Q: The target is a toxin from Lacihabitans, possibly just one domain of it, and the binder is a nanobody.

Target sequence: MFEVRITPLVLKDLEDIWSYTFNEWSLDQANLYQDLLDRGISKIAENPFQGKSLDNLKMGYYQFNVQHHSIFYYIEENSVVIVRILHEMMDTGRHL

Starting design: EVQLVESGGGLVQAGGSLRLSCVASGIPFGGIYRAWYRQPPGNERDWVATIVLSIKSYADSVKGRFTVSRDNAKNTLYLQMNSLEPEDTATYYCWDYRNEIWGQGTLVTVSS

Modelled complex:
Amino acid sequence: MFEVRITPLVLKDLEDIWSYTFNEWSLDQANLYQDLLDRGISKIAENPFQGKSLDNLKMGYYQFNVQHHSIFYYIEENSVVIVRILHEMMDTGRHL
Amino acid sequence: EVQLVESGGGLVQAGGSLRLSCVASGIPFGGIYRAWYRQPPGNERDWVATIVLSIKSYADSVKGRFTVSRDNAKNTLYLQMNSLEPEDTATYYCWDYRNEIWGQGTLVTVSS
């Protein structure tokens, strides 16, 4: 299992997603979605090579989808570095 | 009202251990980002440890000695402090990113 690291932008991404879901839906939905994202991160840590390679956009980067969001990361020796969590409708090239 | 309350501080000999608790009330269950900071006497508040979902991070000065954890059912954040050194003497604060609030702090004094 790989060690997980995150960037400061991911902290903001996570809180923005929770806040949006809470305001537009409910507390229960916000917490459920948060758990889905957490489980997605755990799956990446178990096998980071299962994600979609983004070498055509940014060399060495991977994408793993969870519901309506994509988790973007790269792999170091024994670590996964998560760099962004973006909504599926966002322009990956512009925001990655 | 949103409130964070730290507890578990006290006087301990160097090499000893303490476990700090931070209970959150009035905050919606499931906070993503919580952290421990500490303020040594006469100094600025320094970052100690962070927990984001299941991801834990530590300042270099405490890595291997301190462990952050949380119990979501109790809305409580913990800091297990082992192999305490006099330099760990500080008031320890918990912080909640979502609500941008601090607790009142709990004093830890490590004597040599």

How does this design sit?

A: It lies mainly against the target's helices. With each chain numbered sequentially, not by an antibody scheme, the binder's CDR1 reaches target Leu11, Leu14, Glu15, Trp18, Asn31 and Gln34. CDR2 covers a hydrophobic patch that includes Val4, Ile6 and Ile41, and hydrogen-bonds to Asp38. CDR3 meets Glu15 and Trp18. All structures and binding effects here are computed and would need confirming by experiment.

Q: The first trial edits the binder with Ser54→Leu/Arg98→Lys. Ser54 hydrogen-bonds to target Asp38, while Arg98 rests on Trp18 and forms a salt bridge with Glu15. Would the pair be worth keeping?

A: No, predicted binding declines sharply, and no reliable pose emerges. Leucine lacks serine's hydrogen-bonding hydroxyl, and lysine lacks arginine's flat guanidinium group, so either edit could be responsible.

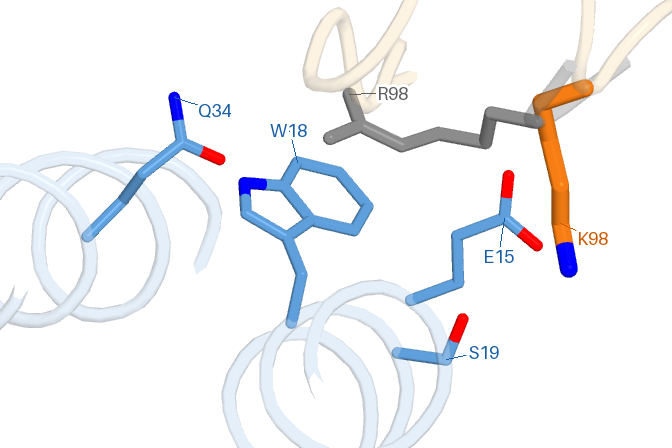
Arg98→Lys near target Glu15, Trp18, Ser19 and Gln34, with the old side chain gray, the new one orange and target residues blue. Here and below, any dashes link polar atoms that lie close in one sampled model; the description keeps to bonds found in a majority of the models.

Q: Is Leu53→Thr/Arg98→Asn an upgrade on the starting design? Leu53 sits against target Leu14, Gln34 and Asp38, and Arg98 against Glu15 and Trp18.

A: No, it is a large predicted downgrade, with the binder's placement uncertain. Both replacements are shorter and may leave target surface uncovered, though their effects cannot be separated.

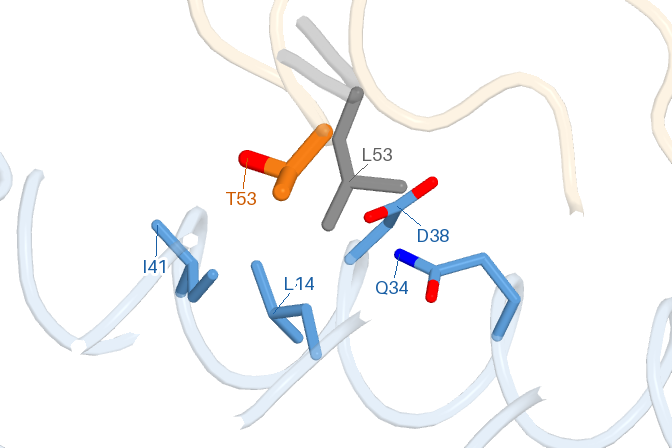
Leu53→Thr with target Leu14, Gln34, Asp38 and Ile41.

Q: Tyr33 touches target Leu11. Does Tyr33→Arg make the association less stable?

A: No, computed stability is about the same, so the starting design stays. Arg33 still touches Leu11, while binder Tyr97 loses contact with Glu15. The aromatic ring seems dispensable here.

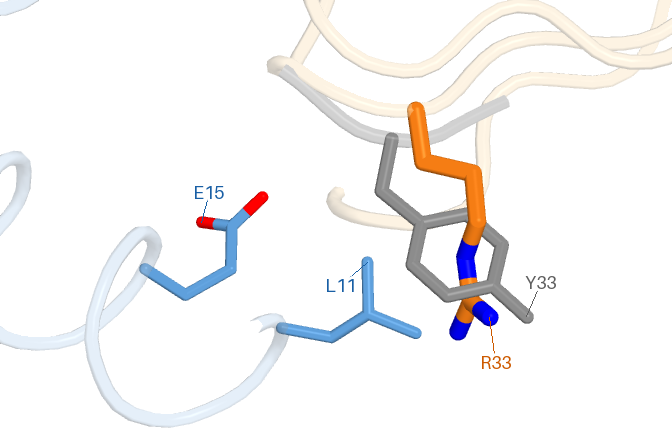
Tyr33→Arg with target Leu11 and Glu15.

Q: Would Leu53→Lys/Arg98→Asn be a step backward? It replaces the leucine beside target Leu14, Gln34 and Asp38, and the arginine paired with Glu15.

A: Yes, modelled binding worsens greatly, without a dependable pose. Lysine brings charge near hydrophobic Leu14, which may be costly, but the edit at 98 could also contribute.

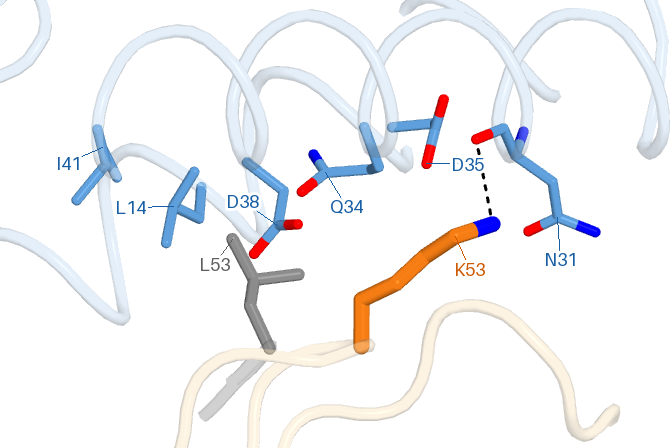
Leu53→Lys with target Leu14, Asn31, Gln34, Asp35, Asp38 and Ile41.

Q: Ser54→Thr adds a methyl group to the residue that hydrogen-bonds to target Asp38. Is it worth adopting?

A: No, predicted binding declines. Thr54 keeps the hydrogen bond and also presses against Asp38. The site may have little room for a branched side chain.

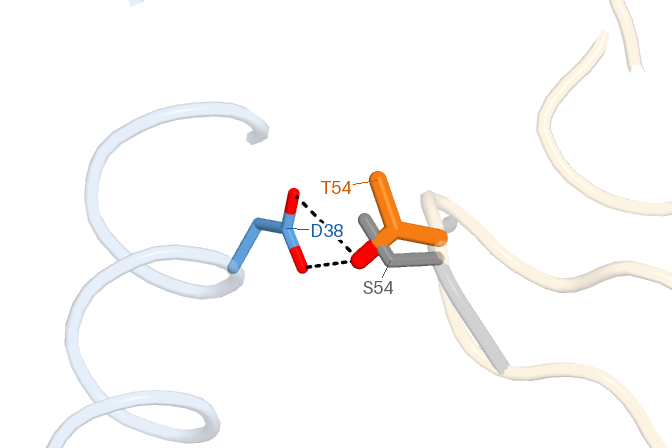
Ser54→Thr with target Asp38.

Q: Is Leu53→Arg, on its own, an upgrade at the position facing target Leu14, Gln34 and Asp38?

A: No, it is a steep computed downgrade, and the complex has no trustworthy arrangement. Although Asp38 offers an opposite charge, this spot appears better suited to a compact hydrophobic side chain.

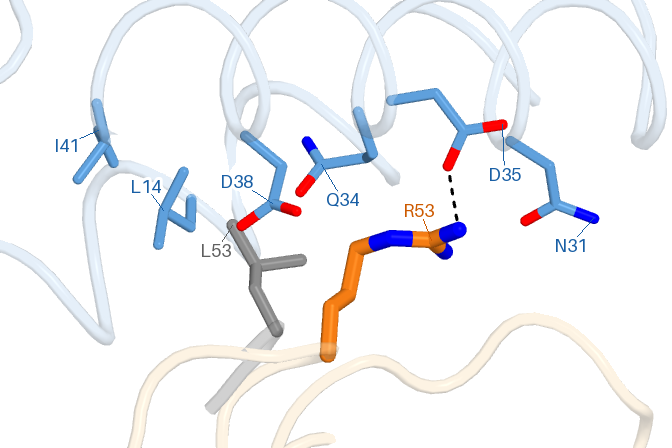
Leu53→Arg with target Leu14, Asn31, Gln34, Asp35, Asp38 and Ile41.

Q: Arg98→Asp reverses the charge of the residue lying against target Glu15 and Trp18. Does that destabilize the association?

A: Yes, it is predicted to become less stable. Binder Phe29 gains contact with Trp18, but Asp98 gives up arginine's packing and puts a negative charge near Glu15. Repulsion and lost coverage probably both matter.

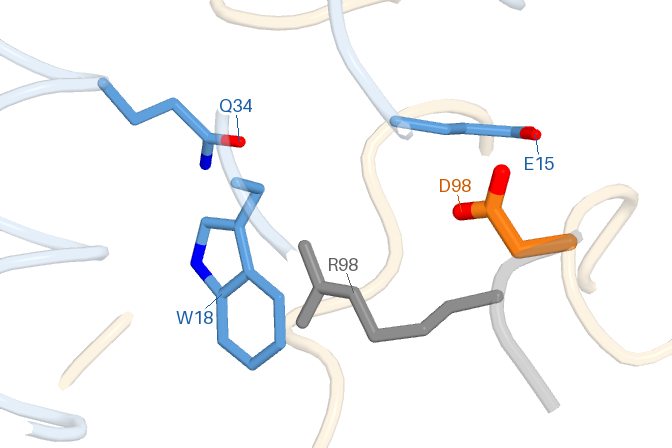
Arg98→Asp with target Glu15, Trp18 and Gln34.

Q: Gly31 only grazes target Gln34, and Tyr33 rests on Leu11. Would Gly31→Arg/Tyr33→Ala be a step backward?

A: No, it is a predicted step forward, and it becomes the best design so far. Arg31 lies against target Asn31 and hydrogen-bonds through its backbone to Gln34, while Ala33 just brushes Leu11. Elsewhere, binder Arg98 gains a hydrogen bond to Ser19 and Tyr97 leaves Glu15. The new contacts at 31 may help, but neither edit is tested alone.

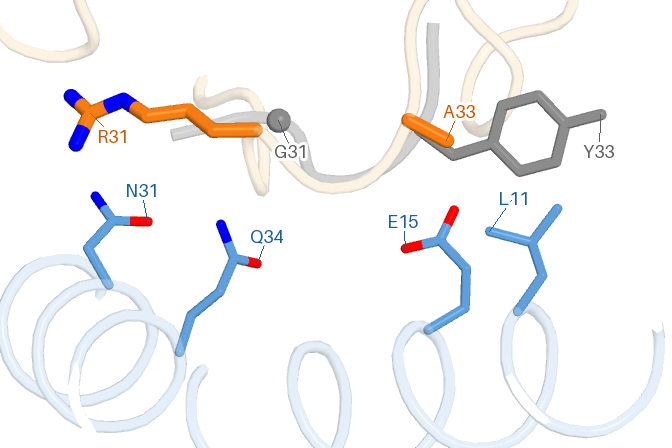
Gly31→Arg/Tyr33→Ala with target Leu11, Glu15, Asn31 and Gln34.

Q: Building on that, would Ile32→Val/Val52→Gly be worth keeping? Ile32 contacts target Leu14, Glu15, Trp18 and Gln34, and Val52 covers Ile6 and Leu11.

A: No, expected binding falls a long way, and no convincing pose is found. Both edits remove hydrophobic bulk. Stripping the side chain from 52 may expose Ile6 and Leu11, but the cause is not isolated.

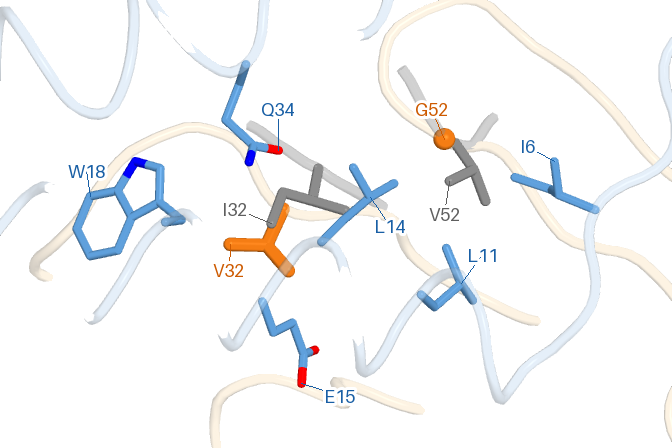
Ile32→Val/Val52→Gly with target Ile6, Leu11, Leu14, Glu15, Trp18 and Gln34.

Q: Is Gly30→Asp/Ile32→Ser an upgrade over the best design so far? Gly30 now skims target Trp18, and Ile32 still meets Leu14, Glu15, Trp18 and Gln34.

A: Yes, it is a large predicted upgrade, and both edits carry forward. Asp30 hydrogen-bonds to target Asn31, lies against it and Leu27, and bonds through its backbone to Trp18. Ser32 makes no lasting contact. Binder Ile27 reaches Leu27 and Arg31 settles against Gln34, while Arg98 loses its bond to Ser19. CDR1 may be reseating itself, with the credit undivided between the edits. Ile32's contacts are evidently not essential in this combination.

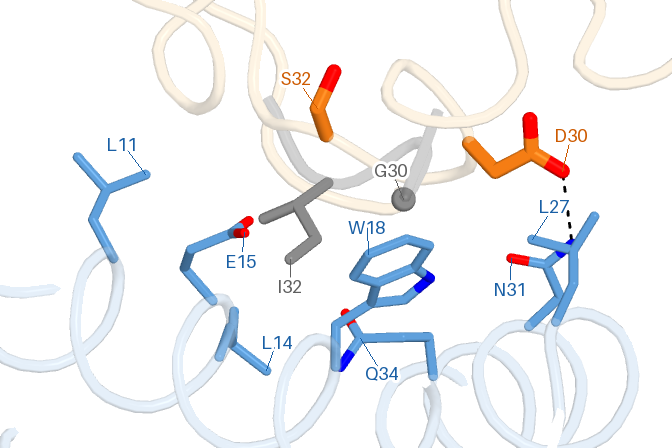
Gly30→Asp/Ile32→Ser with target Leu11, Leu14, Glu15, Trp18, Leu27, Asn31 and Gln34.

Q: In this design, Ser54 hydrogen-bonds to target Asp38 through both backbone and side chain. Does Ser54→Tyr make the association less stable?

A: Yes, much less stable in the model. Tyr54 spreads over Asp38, Ile41 and Ser42 but loses the hydrogen bonds. Binder Ile27 and Asp30 also leave Leu27, and Asp30 loses its bond to Trp18. The bulky ring may be shifting the whole binder.

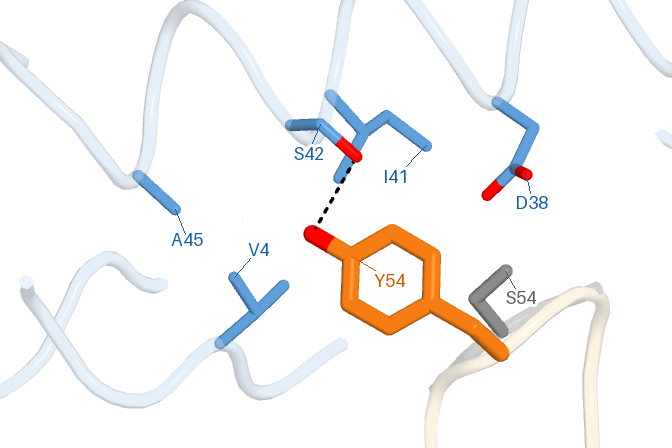
Ser54→Tyr with target Val4, Asp38, Ile41, Ser42 and Ala45.

Q: Would Ser54→Glu, at that same partner of target Asp38, be a step backward?

A: Yes, predicted binding worsens greatly. Glu54 retains the backbone hydrogen bond but loses the hydroxyl's, and it sets a negative charge against Asp38. Repulsion probably adds to the cost of a larger side chain.

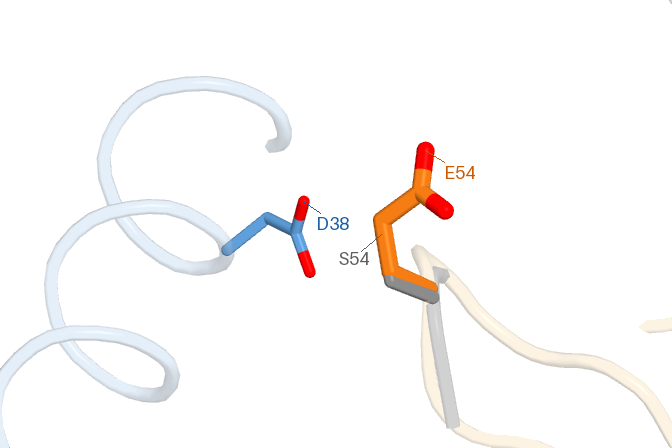
Ser54→Glu with target Asp38.

Q: Leu53 now touches target Leu14 and Asp38. If Leu53→Phe were adopted, would it be worth keeping?

A: No, computed binding drops sharply. Phe53 additionally reaches Gln34, Leu37 and Ile41, and binder Pro28 meets Leu27. However, Ile27 and Asp30 come away from Leu27, and Asp30's bond to Trp18 goes. Hydrophobicity alone seems insufficient, and leucine's size and shape probably matter too.

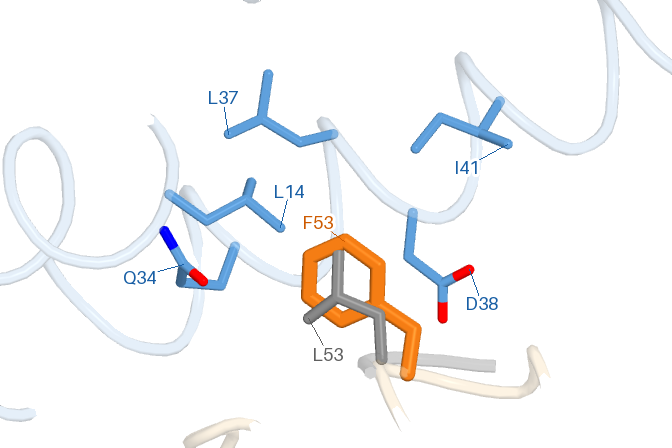
Leu53→Phe with target Leu14, Gln34, Leu37, Asp38 and Ile41.

Q: Arg31 lies along target Asn31 and Gln34 and now forms a salt bridge with Asp35, while Val52 covers Ile6 and Leu11. Is Arg31→Tyr/Val52→Leu an upgrade?

A: No, it is a major predicted downgrade. Tyr31 keeps those neighbors but trades the salt bridge for a hydrogen bond to Asp35. Leu52 extends to Leu14, and binder Ile27 loses Leu27. The missing charge pair or crowding at 52 could each explain it.

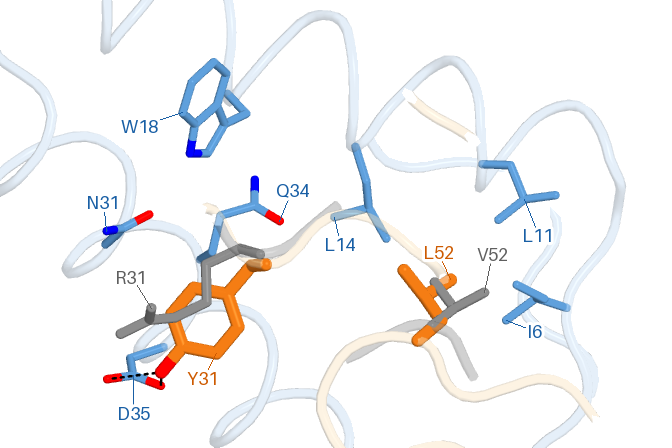
Arg31→Tyr/Val52→Leu with target Ile6, Leu11, Leu14, Trp18, Asn31, Gln34 and Asp35.

Q: Arg98 still rests on target Trp18 and Glu15, forming a salt bridge with the latter. Does Arg98→Phe make the association less stable?

A: No, it is predicted to become more stable, making this the best design so far. Phe98 lies against both residues without the salt bridge. Binder Pro28 gains contact with Trp18 and Leu27 and a backbone hydrogen bond to Asn31, while Ile27 and Asp30 leave Leu27 and Asp30 loses its bond to Trp18. A broad, flat side chain seems to matter more at 98 than positive charge. Similar CDR1 losses accompany Tyr54 and Phe53, so those losses alone cannot explain their outcomes.

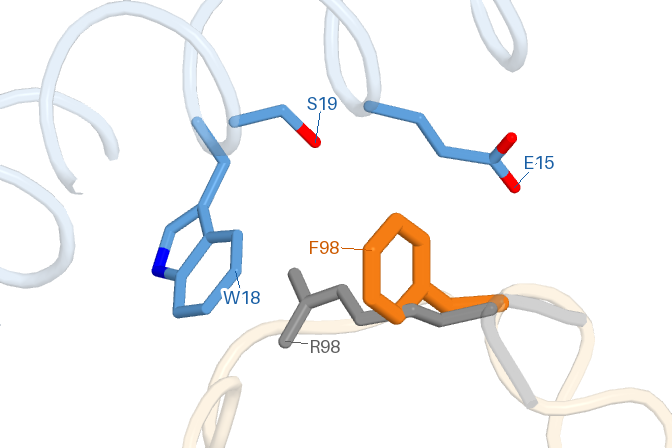
Arg98→Phe with target Glu15, Trp18 and Ser19.

Q: Would Arg31→Leu/Tyr97→Pro be a step backward from there? Arg31 touches target Asn31 and Gln34, hydrogen-bonds to Asn31's backbone and pairs with Asp35. Tyr97 now rests on Leu11.

A: Yes, modelled binding is far worse. Leu31 keeps only Gln34, and Pro97 hardly reaches Leu11. Binder Pro28 loses its bond to Asn31, and Phe29 leaves Glu15 and Trp18. Losing arginine's polar contacts may hurt, as may proline's constraint on the CDR3 backbone.

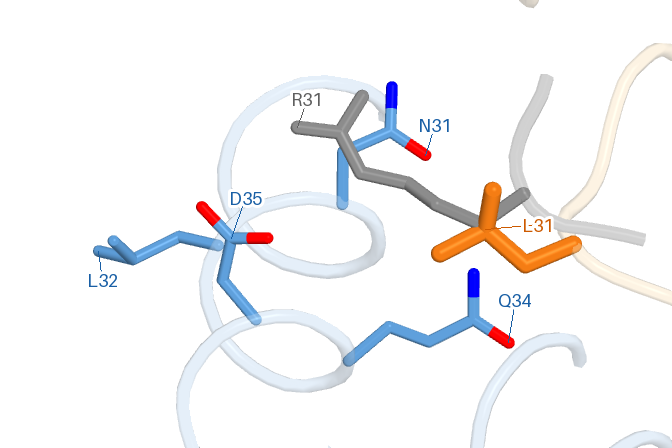
Arg31→Leu with target Asn31, Leu32, Gln34 and Asp35.

Q: Which design is best overall?

A: The one carrying Gly30→Asp/Gly31→Arg/Ile32→Ser/Tyr33→Ala/Arg98→Phe. It is predicted to bind far better than the start, with a confidently modelled interface.

Final design: EVQLVESGGGLVQAGGSLRLSCVASGIPFDRSARAWYRQPPGNERDWVATIVLSIKSYADSVKGRFTVSRDNAKNTLYLQMNSLEPEDTATYYCWDYFNEIWGQGTLVTVSS

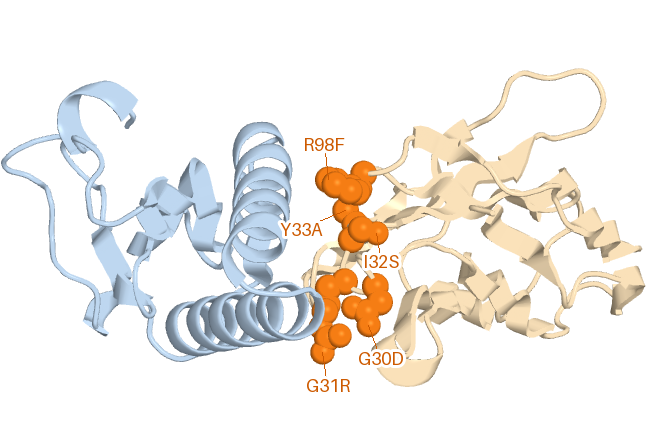
The whole final complex, with the target pale blue, the binder pale orange and side chains that differ from the start as orange spheres.

Q: What does this target want from a binder?

A: The predictions favor modest hydrophobic side chains in CDR2: Val52 on target Ile6 and Leu11, Leu53 on Leu14, and Ile55 on Val4 and Ile41. Position 54 suits a small hydrogen-bond donor for Asp38, with serine ahead of every alternative tried.

Around target Trp18 and Glu15, they favor an aromatic ring at 98, alongside binder Phe29, with Pro28 bridging Trp18 and Leu27. On the neighboring polar surface, they favor Asp30 bonding to target Asn31 and Arg31 pairing with Asp35, with small residues at 32 and 33. Those four CDR1 edits arrive in pairs, so their individual worth is uncertain.

The predictions argue against extra bulk at 53 or 54, positive charge at 53, and acidic side chains facing target Asp38 or Glu15. They also warn against judging an edit by added contacts alone, since Phe53 and Tyr54 touch more of the target yet fare much worse.